Reshaping a nanobody against ClpC

The target is ClpC, the ATP-binding subunit of the ATP-dependent Clp protease from Bacillota, and the sequence used here may represent a single domain. The site is a mostly helical surface where a hydrophobic patch lies among charged side chains, many of them glutamates.

Target sequence: MKGRFTERAEKVLTIAHDEAKRMGHQVVGTEHILLGLIQEGEGIAAQALKGMGLDLEKIRSQVEQIAGVGQPSNGEVALTPRVKRVLELANEEAHRQDVNYIGTEHLLLGLIMEGEGIAARILANLNVSPEKVWNKSSNF

Starting nanobody sequence: EVQLVESGGGLVQAGESLRLSCAASGSISSNSPAGWYRQPPGKQREGVAAIPISGELLYAESVKGRFAISKANAKNTVYLQMNSLRPEDTAVYYCKVFQNGRSYWGQGTQVTVSS

Modelled complex:
């Protein structure tokens, strides 16, 4: 059973949807989740990413370079299968930590455990070790 | 349903090696993430090593360079090779596999490293 998203984790998902629409993208991919995590700005995930030298402008530039920018749309955007897997992995990590909520740290862990997609490519391009992110996000 | 059984734990001297095995009763998908976790005495369970769905293998900083995780899909088994063991590696070690939207955990195997 999936846990309940915290307010900050829900904000991350909302930002991810809004960014996908703003860029004219037809789906919410891992790159939009990563944008949401850093743009939310206050949660454990944002602090971890900033602590490794990432900021919103670096990540946004990479997303735009890799995925492009089109015309903003009013259309509905759906989660990719990869993002759905990220959410399932985030829920599993919350259960491992014996908590009944899914926080931004769990979303970040889900990205790392999934390990693929545009988010992984961005982290590699910015010289951010997925292992170091995992260590900072899986702290107990 | 998948059942996981860990083996290979025991009492060893510091500096020695152990190889943990995690045998699954059902088939493990080649792209299912897996990991080893440990619970030291009086502490919370912590991640040791992980095989994500894709990408590089992940290790806790405390074990990097000493431990190696691997998966043998044909044998439905996940391994943890533990070299240069230290007393602080003493813990119950748990195997985990995530498959079909569910996490599966073993019951754990004790590793005790004496100085």
């Amino acid at each position: 059973m999936k846990g309940r998203f915290t307010e900050r984790a829900e904000k991350v998902l909302t930002i991810a949807h809004d960014e996908a629409k703003r860029m004219g993208h037809q789906v919410v991919g891992t790159e939009h989740i990563l944008l949401g995590l850093i743009q939310e700005g206050e949660g454990i995930a944002a602090q971890a990413l900033k602590g490794m030298g990432l900021d919103l402008e670096k990540i946004r530039s990479q997303v735009e370079q890799i995925a492009g920018v089109g015309q903003p749309s009013n259309g509905e955007v759906a989660l990719t299968p990869r993002v759905k897997r990220v959410l399932e992995l985030a829920n599993e990590e919350a259960h491992r930590q014996d908590v009944n909520y899914i926080g931004t740290e769990h979303l970040l862990l889900g990205l790392i455990m999934e390990g693929e997609g545009i988010a992984a490519r961005i982290l590699a391009n910015l010289n951010v070790s997925p292992e170091k992110v995992w260590n900072k996000s899986s702290n107990f | 349903e998948v059942q996981l059984v860990e083996s290979g734990g025991g009492l060893v001297q510091a500096g020695e090696s152990l190889r943990l095995s995690c045998a699954a009763s059902g088939s493990i998908s080649s792209n299912s993430p897996a990991g080893w976790y440990r619970q030291p005495p009086g502490k919370q369970r912590e991640g040791v090593a992980a095989i994500p769905i894709s990408g590089e293998l992940l290790y806790a900083e405390s074990v990097k360079g000493r431990f190696a995780i691997s998966k043998a899909n044909a044998k439905n088994t996940v391994y943890l090779q533990m070299n240069s063991l230290r007393p602080e590696d003493t813990a119950v070690y748990y195997c985990k596999v995530f498959q079909n939207g569910r996490s599966y955990w073993g019951q754990g195997t004790q590793v005790t490293v004496s100085s």

All structures and effects on binding described here are computed estimates, not measurements. Residues are numbered sequentially along each chain, without an antibody numbering scheme. Each candidate is built from the best design so far, called the reference, and compared with it.

At the start, the binder's CDR2 loop covers target M113 and W134, its CDR3 loop meets target E88, L89 and E92, and its framework residues Y37 and W105 rest against target R96.

How would P33V, I53S, S54N and S103A change the binder's engagement with the target? They greatly strengthen predicted engagement, and this candidate becomes the reference. In CDR1, V33 settles against target M113, which proline only grazed. In CDR2, S53 keeps the backbone hydrogen bond to target M113 and adds a bond to R85, a partner suited to its hydroxyl. Binder N54 trades a backbone bond with target E114 for a bond to the G115 backbone. In CDR3, A103 gives up serine's hydrogen bond to target E92, but binder W105 gains one, and the backbone of binder N31 now bonds to target R85. No single substitution can be given the credit.

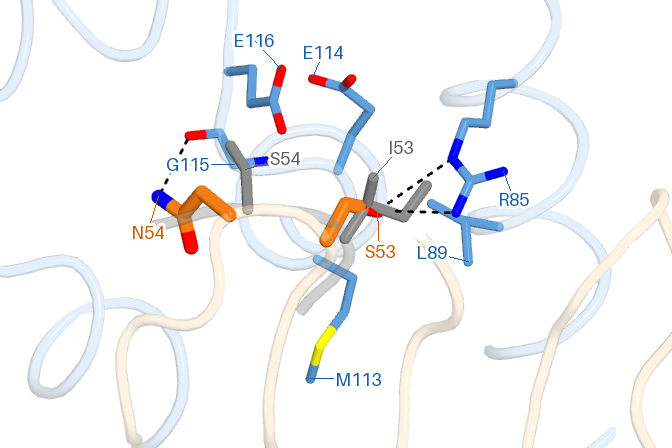
I53S and S54N near target R85 and M113 to E116, with old side chains gray, new ones orange and target residues blue. Here and below, any dashes link polar atoms that lie close in one sampled model; the discussion ignores those that don't recur across predictions.

Are E56I and A103K likely to harm binding? Yes, the predicted harm is large. In the reference, CDR2 residue E56 only brushes target P130, while binder A103 lies against target E92. Lysine might seem a good partner for that glutamate, but it may be too long for the space. The candidate has no reliable pose in which to check this.

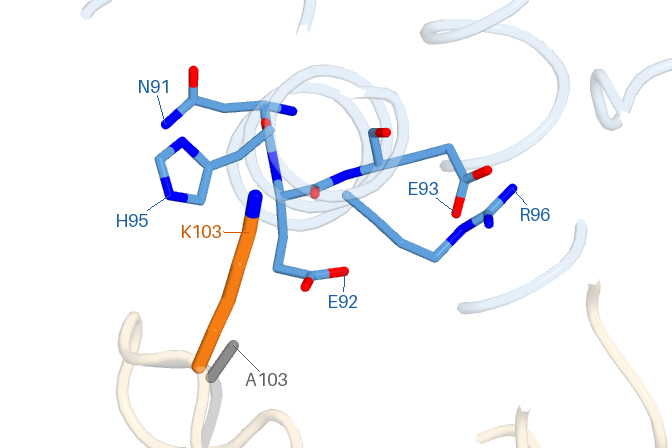
A103K overlaid on the reference pose, near target E92, H95 and R96.

Would N54S and L57F, both in CDR2, help or hurt the interaction? They are predicted to hurt it badly. Binder S54 still bonds to the backbone of target G115 but no longer packs against that residue. Binder F57, like the leucine before it, hardly reaches target E131, and binder V33 gains contact with target L89. These small shifts do not explain so large a loss.

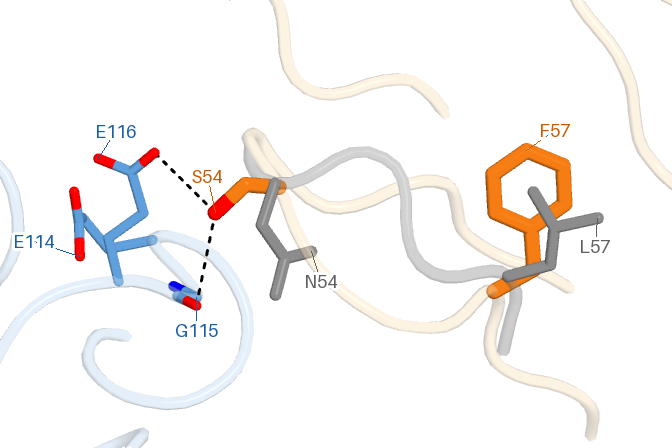
N54S and L57F with target E114, G115 and E116.

Would dropping the candidate with N31Y, P52V, S53Q and L58F mean missing a better binder? No, predicted binding declines sharply, and the binder cannot be placed with confidence. In the reference, binder N31 and S53 bond to target R85, binder P52 rests on target M113, and binder L58 fits against target P130, E131 and W134. All the replacements are bulkier, so crowding is a plausible cause.

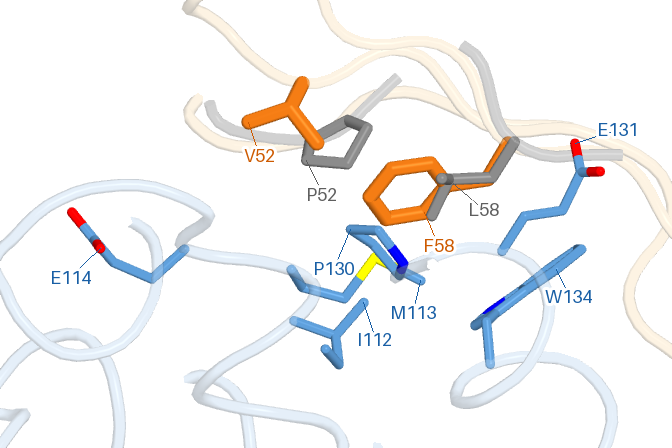
L58F and P52V on the reference pose, near target M113, P130, E131 and W134.

How does predicted affinity change with L57P and K96N? It rises, and both substitutions join the reference. In CDR3, K96 formed a salt bridge with target E92. The neutral N96 instead hydrogen-bonds to both E92 and R96 of the target, which suits an amide able to donate and accept. Binder Y37 also gains a bond to target R96, and binder E61 no longer sits close to the like charge of target E131. Binder P57 remains at the fringe, though it could help by stiffening CDR2, so the two effects cannot be separated.

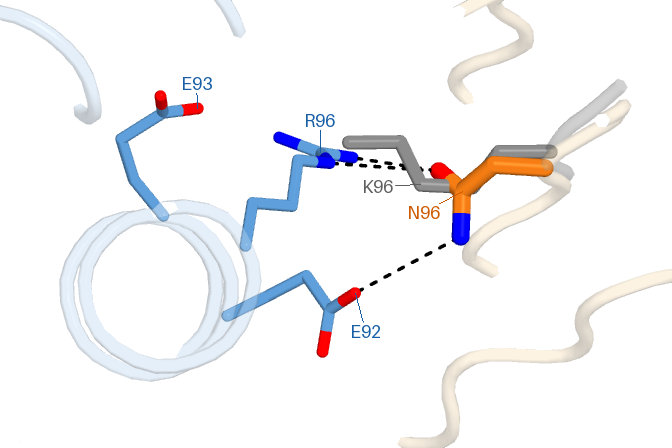
Binder K96N beside target E92, E93 and R96.

Would S53A, L58A, Y59H and F98R strengthen the binder's grip? No, the modelled grip is far weaker, with no dependable pose. The alanines remove the hydroxyl that faced target R85 and most of the side chain that covered target W134. Binder Y59 bonded to target E131 and N135 through its backbone, so the effect of histidine is harder to judge. In CDR3, arginine replaces a ring that lay on target E88, L89 and E92. Lost hydrophobic packing may contribute.

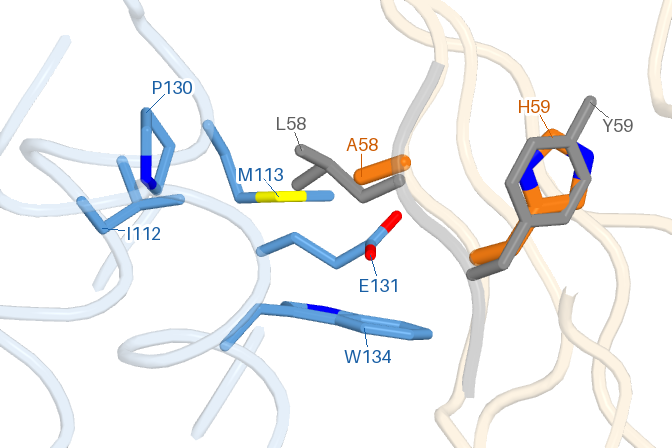
L58A and Y59H on the reference pose, beside target P130, E131 and W134.

How would A50K, S53V, N54K and P57K alter engagement? They weaken it greatly in the prediction, and the binder adopts a different pose. Binder A50 sat against target M113 and W134, whereas K50 bonds to the backbone of target N135 and S138 and leans on F140. Binder V53 moves to target E131, and binder K54 and K57 find no lasting partner. The added lysines may fit poorly around the hydrophobic patch, despite the acidic surroundings.

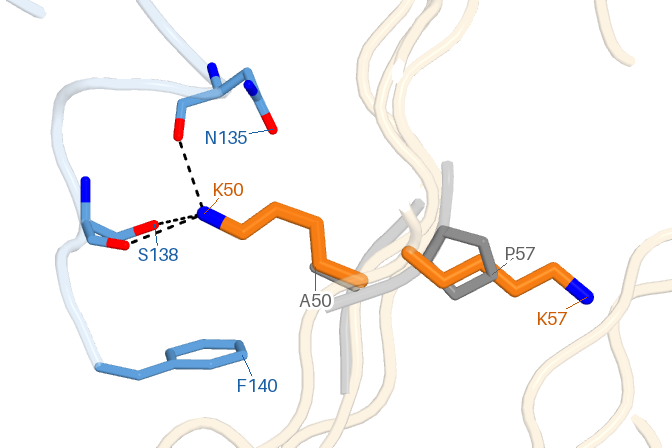
A50K and P57K with target N135, S138 and F140, the reference binder overlaid on the candidate's pose.

Are L58I and F98K likely to be harmful? Yes, binding is expected to suffer greatly, and no clear pose emerges. Isoleucine branches differently from the leucine that fitted against target P130 and W134. Lysine offers a charge to target E88 and E92 but removes the ring over L89. Shape may matter more here than charge.

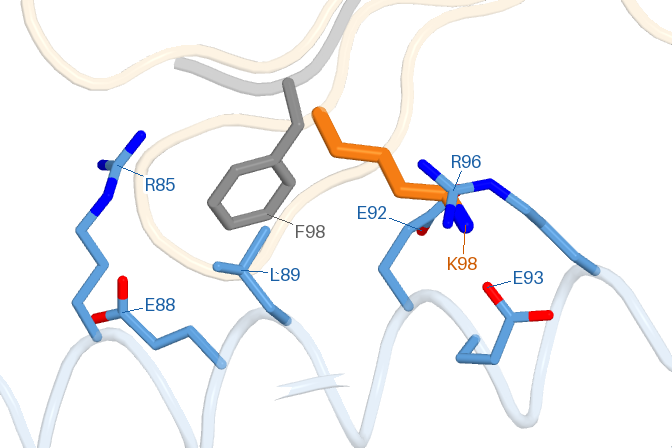
F98K overlaid on the reference pose, near target E88, L89 and E92.

Would S32G and G101Q help or hurt? Neither, really: predicted binding is about the same, and the reference stays. In CDR3, Q101 turns a glancing contact with target E88 into packing and a hydrogen bond, while in CDR1, G32 loses a faint touch on target R85. Binder V33 also loses its packing on target M113, and target E92 loses its packing with binder A103 and its bond to binder W105. The gains and losses may cancel.

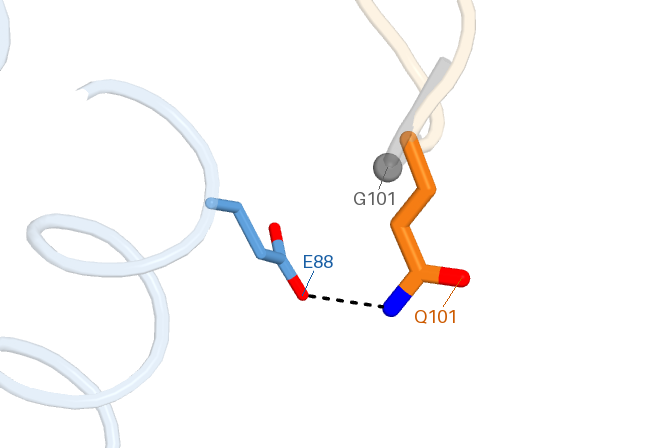
G101Q beside target E88.

Would setting aside L58K, Y59S, N96H and F98Y mean overlooking a better binder? No, computed binding is far poorer and the placement is uncertain. Binder K58 brings a charge to where leucine covered target W134, and its neighbor at 59 loses a ring. In CDR3, histidine may not reproduce the amide's bonds to target E92 and R96, and tyrosine adds a hydroxyl to the ring near target L89. Any of these could contribute.

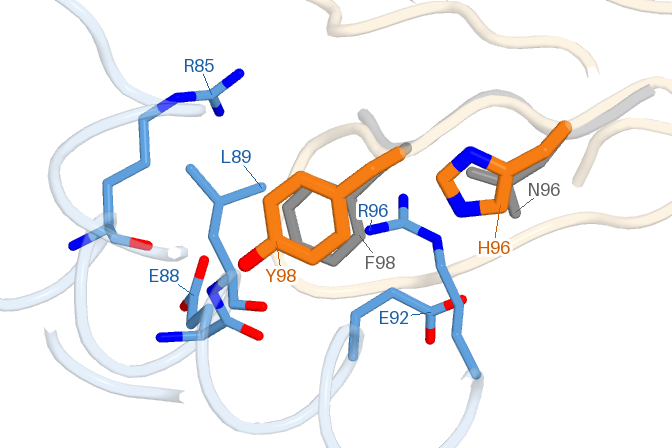
Binder F98Y and N96H on the reference pose, near target E88, L89, E92 and R96.

What happens to predicted affinity with A50F and N54D? It falls steeply, leaving no trustworthy pose. Phenylalanine needs much more room than the alanine against target M113 and W134. Aspartate replaces the neutral amide at target G115 with a negative charge, which the flanking E114 and E116 may repel.

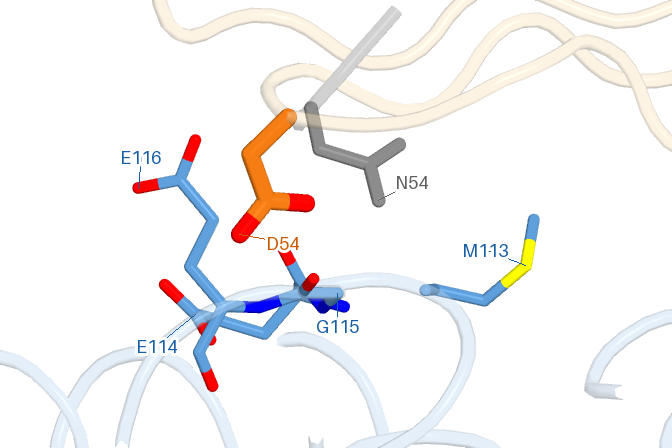
N54D on the reference pose, beside target E114, G115 and E116.

Would N31L, A50F, S53F and N54D tighten the grip? No, they are predicted to loosen it greatly. Binder L31 and F53 lose the hydrogen bonds to target R85, although F53 packs against it. Binder D54 gains a salt bridge with target R82 but sits close to the negative E114 and E116. Binder F50 still contacts target M113 and W134, so a ring can fit there, but binder V33 leaves target M113 and binder W105 loses its bond to target E92. Repulsion and lost contacts probably outweigh the gains.

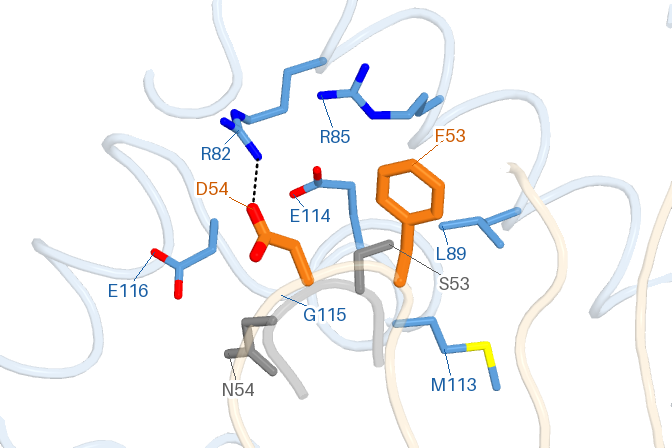
S53F and N54D with target R82, R85, E114 and E116.

What would S53W and A103H do to engagement? Modelled engagement becomes much weaker, and the pose is unresolved. Both substitutions put rings where the binder had small side chains, one by target R85 and E114 and the other against target E92. Crowding is a reasonable guess.

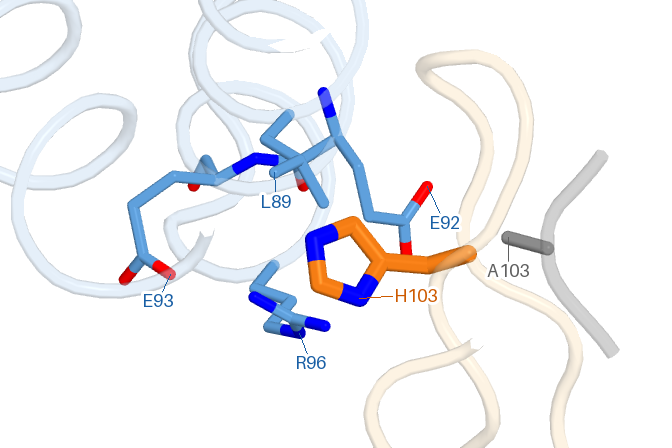
A103H overlaid on the reference pose, near target E92, E93 and R96.

Are V33Y and F98D likely to damage binding? Yes, the predicted damage is severe, with no convincing placement. Tyrosine may be too large where binder V33 met target L89 and M113. Aspartate removes the packing of binder F98 and would put a negative charge near target E88 and E92.

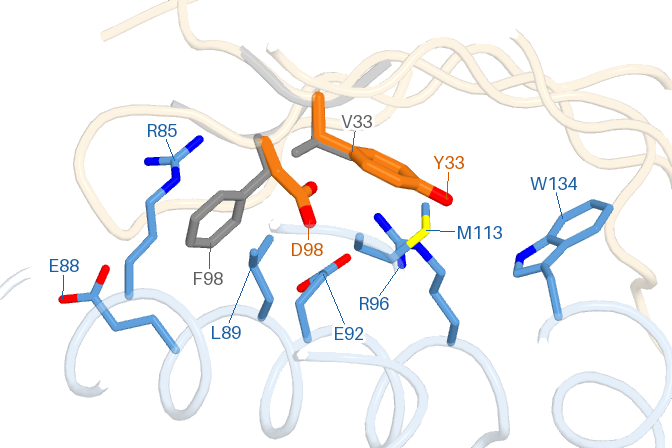
F98D and V33Y on the reference pose, near target E88, L89, E92 and M113.

Would S32A, V33P, N54S and N96K help or hurt the interaction? They hurt predicted binding. Binder A32 just skims target R85, as serine did, and the other substitutions restore starting residues. Binder P33 loses close contact with target L89 and M113, and binder S54 loses the bond to target G115. Binder K96 regains its salt bridge with target E92 but makes no bond to target R96. The hydrogen bonds from binder Y37 and W105 also disappear, and the salt bridge apparently does not cover these losses.

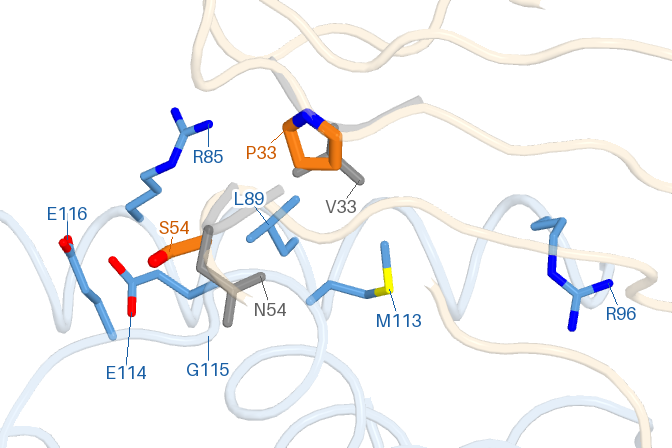
N54S and V33P with target L89, M113, G115 and E116.

The best design overall carries P33V, I53S, S54N, L57P, K96N and S103A. It is predicted to bind far better than the starting nanobody, and its interface is modelled with confidence.

Final sequence: EVQLVESGGGLVQAGESLRLSCAASGSISSNSVAGWYRQPPGKQREGVAAIPSNGEPLYAESVKGRFAISKANAKNTVYLQMNSLRPEDTAVYYCNVFQNGRAYWGQGTQVTVSS

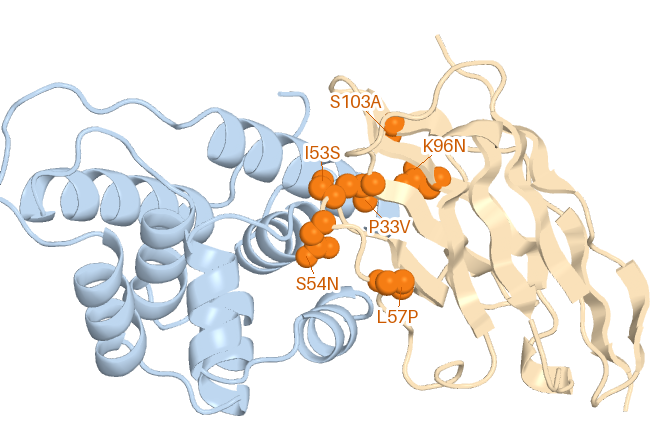
The final complex, with the target pale blue, the binder pale orange and side chains that differ from the start as orange spheres.

For this target, the predictions favor close hydrophobic packing from binder V33, A50, P52, L58 and F98 over target L89, M113, P130 and W134. Around that core they favor compact, neutral hydrogen-bonding side chains on the binder: S53 for target R85, N54 for the target G115 backbone, and N96 for target E92 and R96. Binder Y37, W105 and a small residue at 103 support that last pair, while binder Y59, E61 and K64 hold target E131 and N135.

The predictions disfavor candidates with added bulk at binder positions 33, 50, 53 or 103, a charge at 54, or a replacement for L58 or F98. Adding lysines simply because the site is acidic finds no support either. Since the substitutions always come in groups, each preference at a single position remains an inference.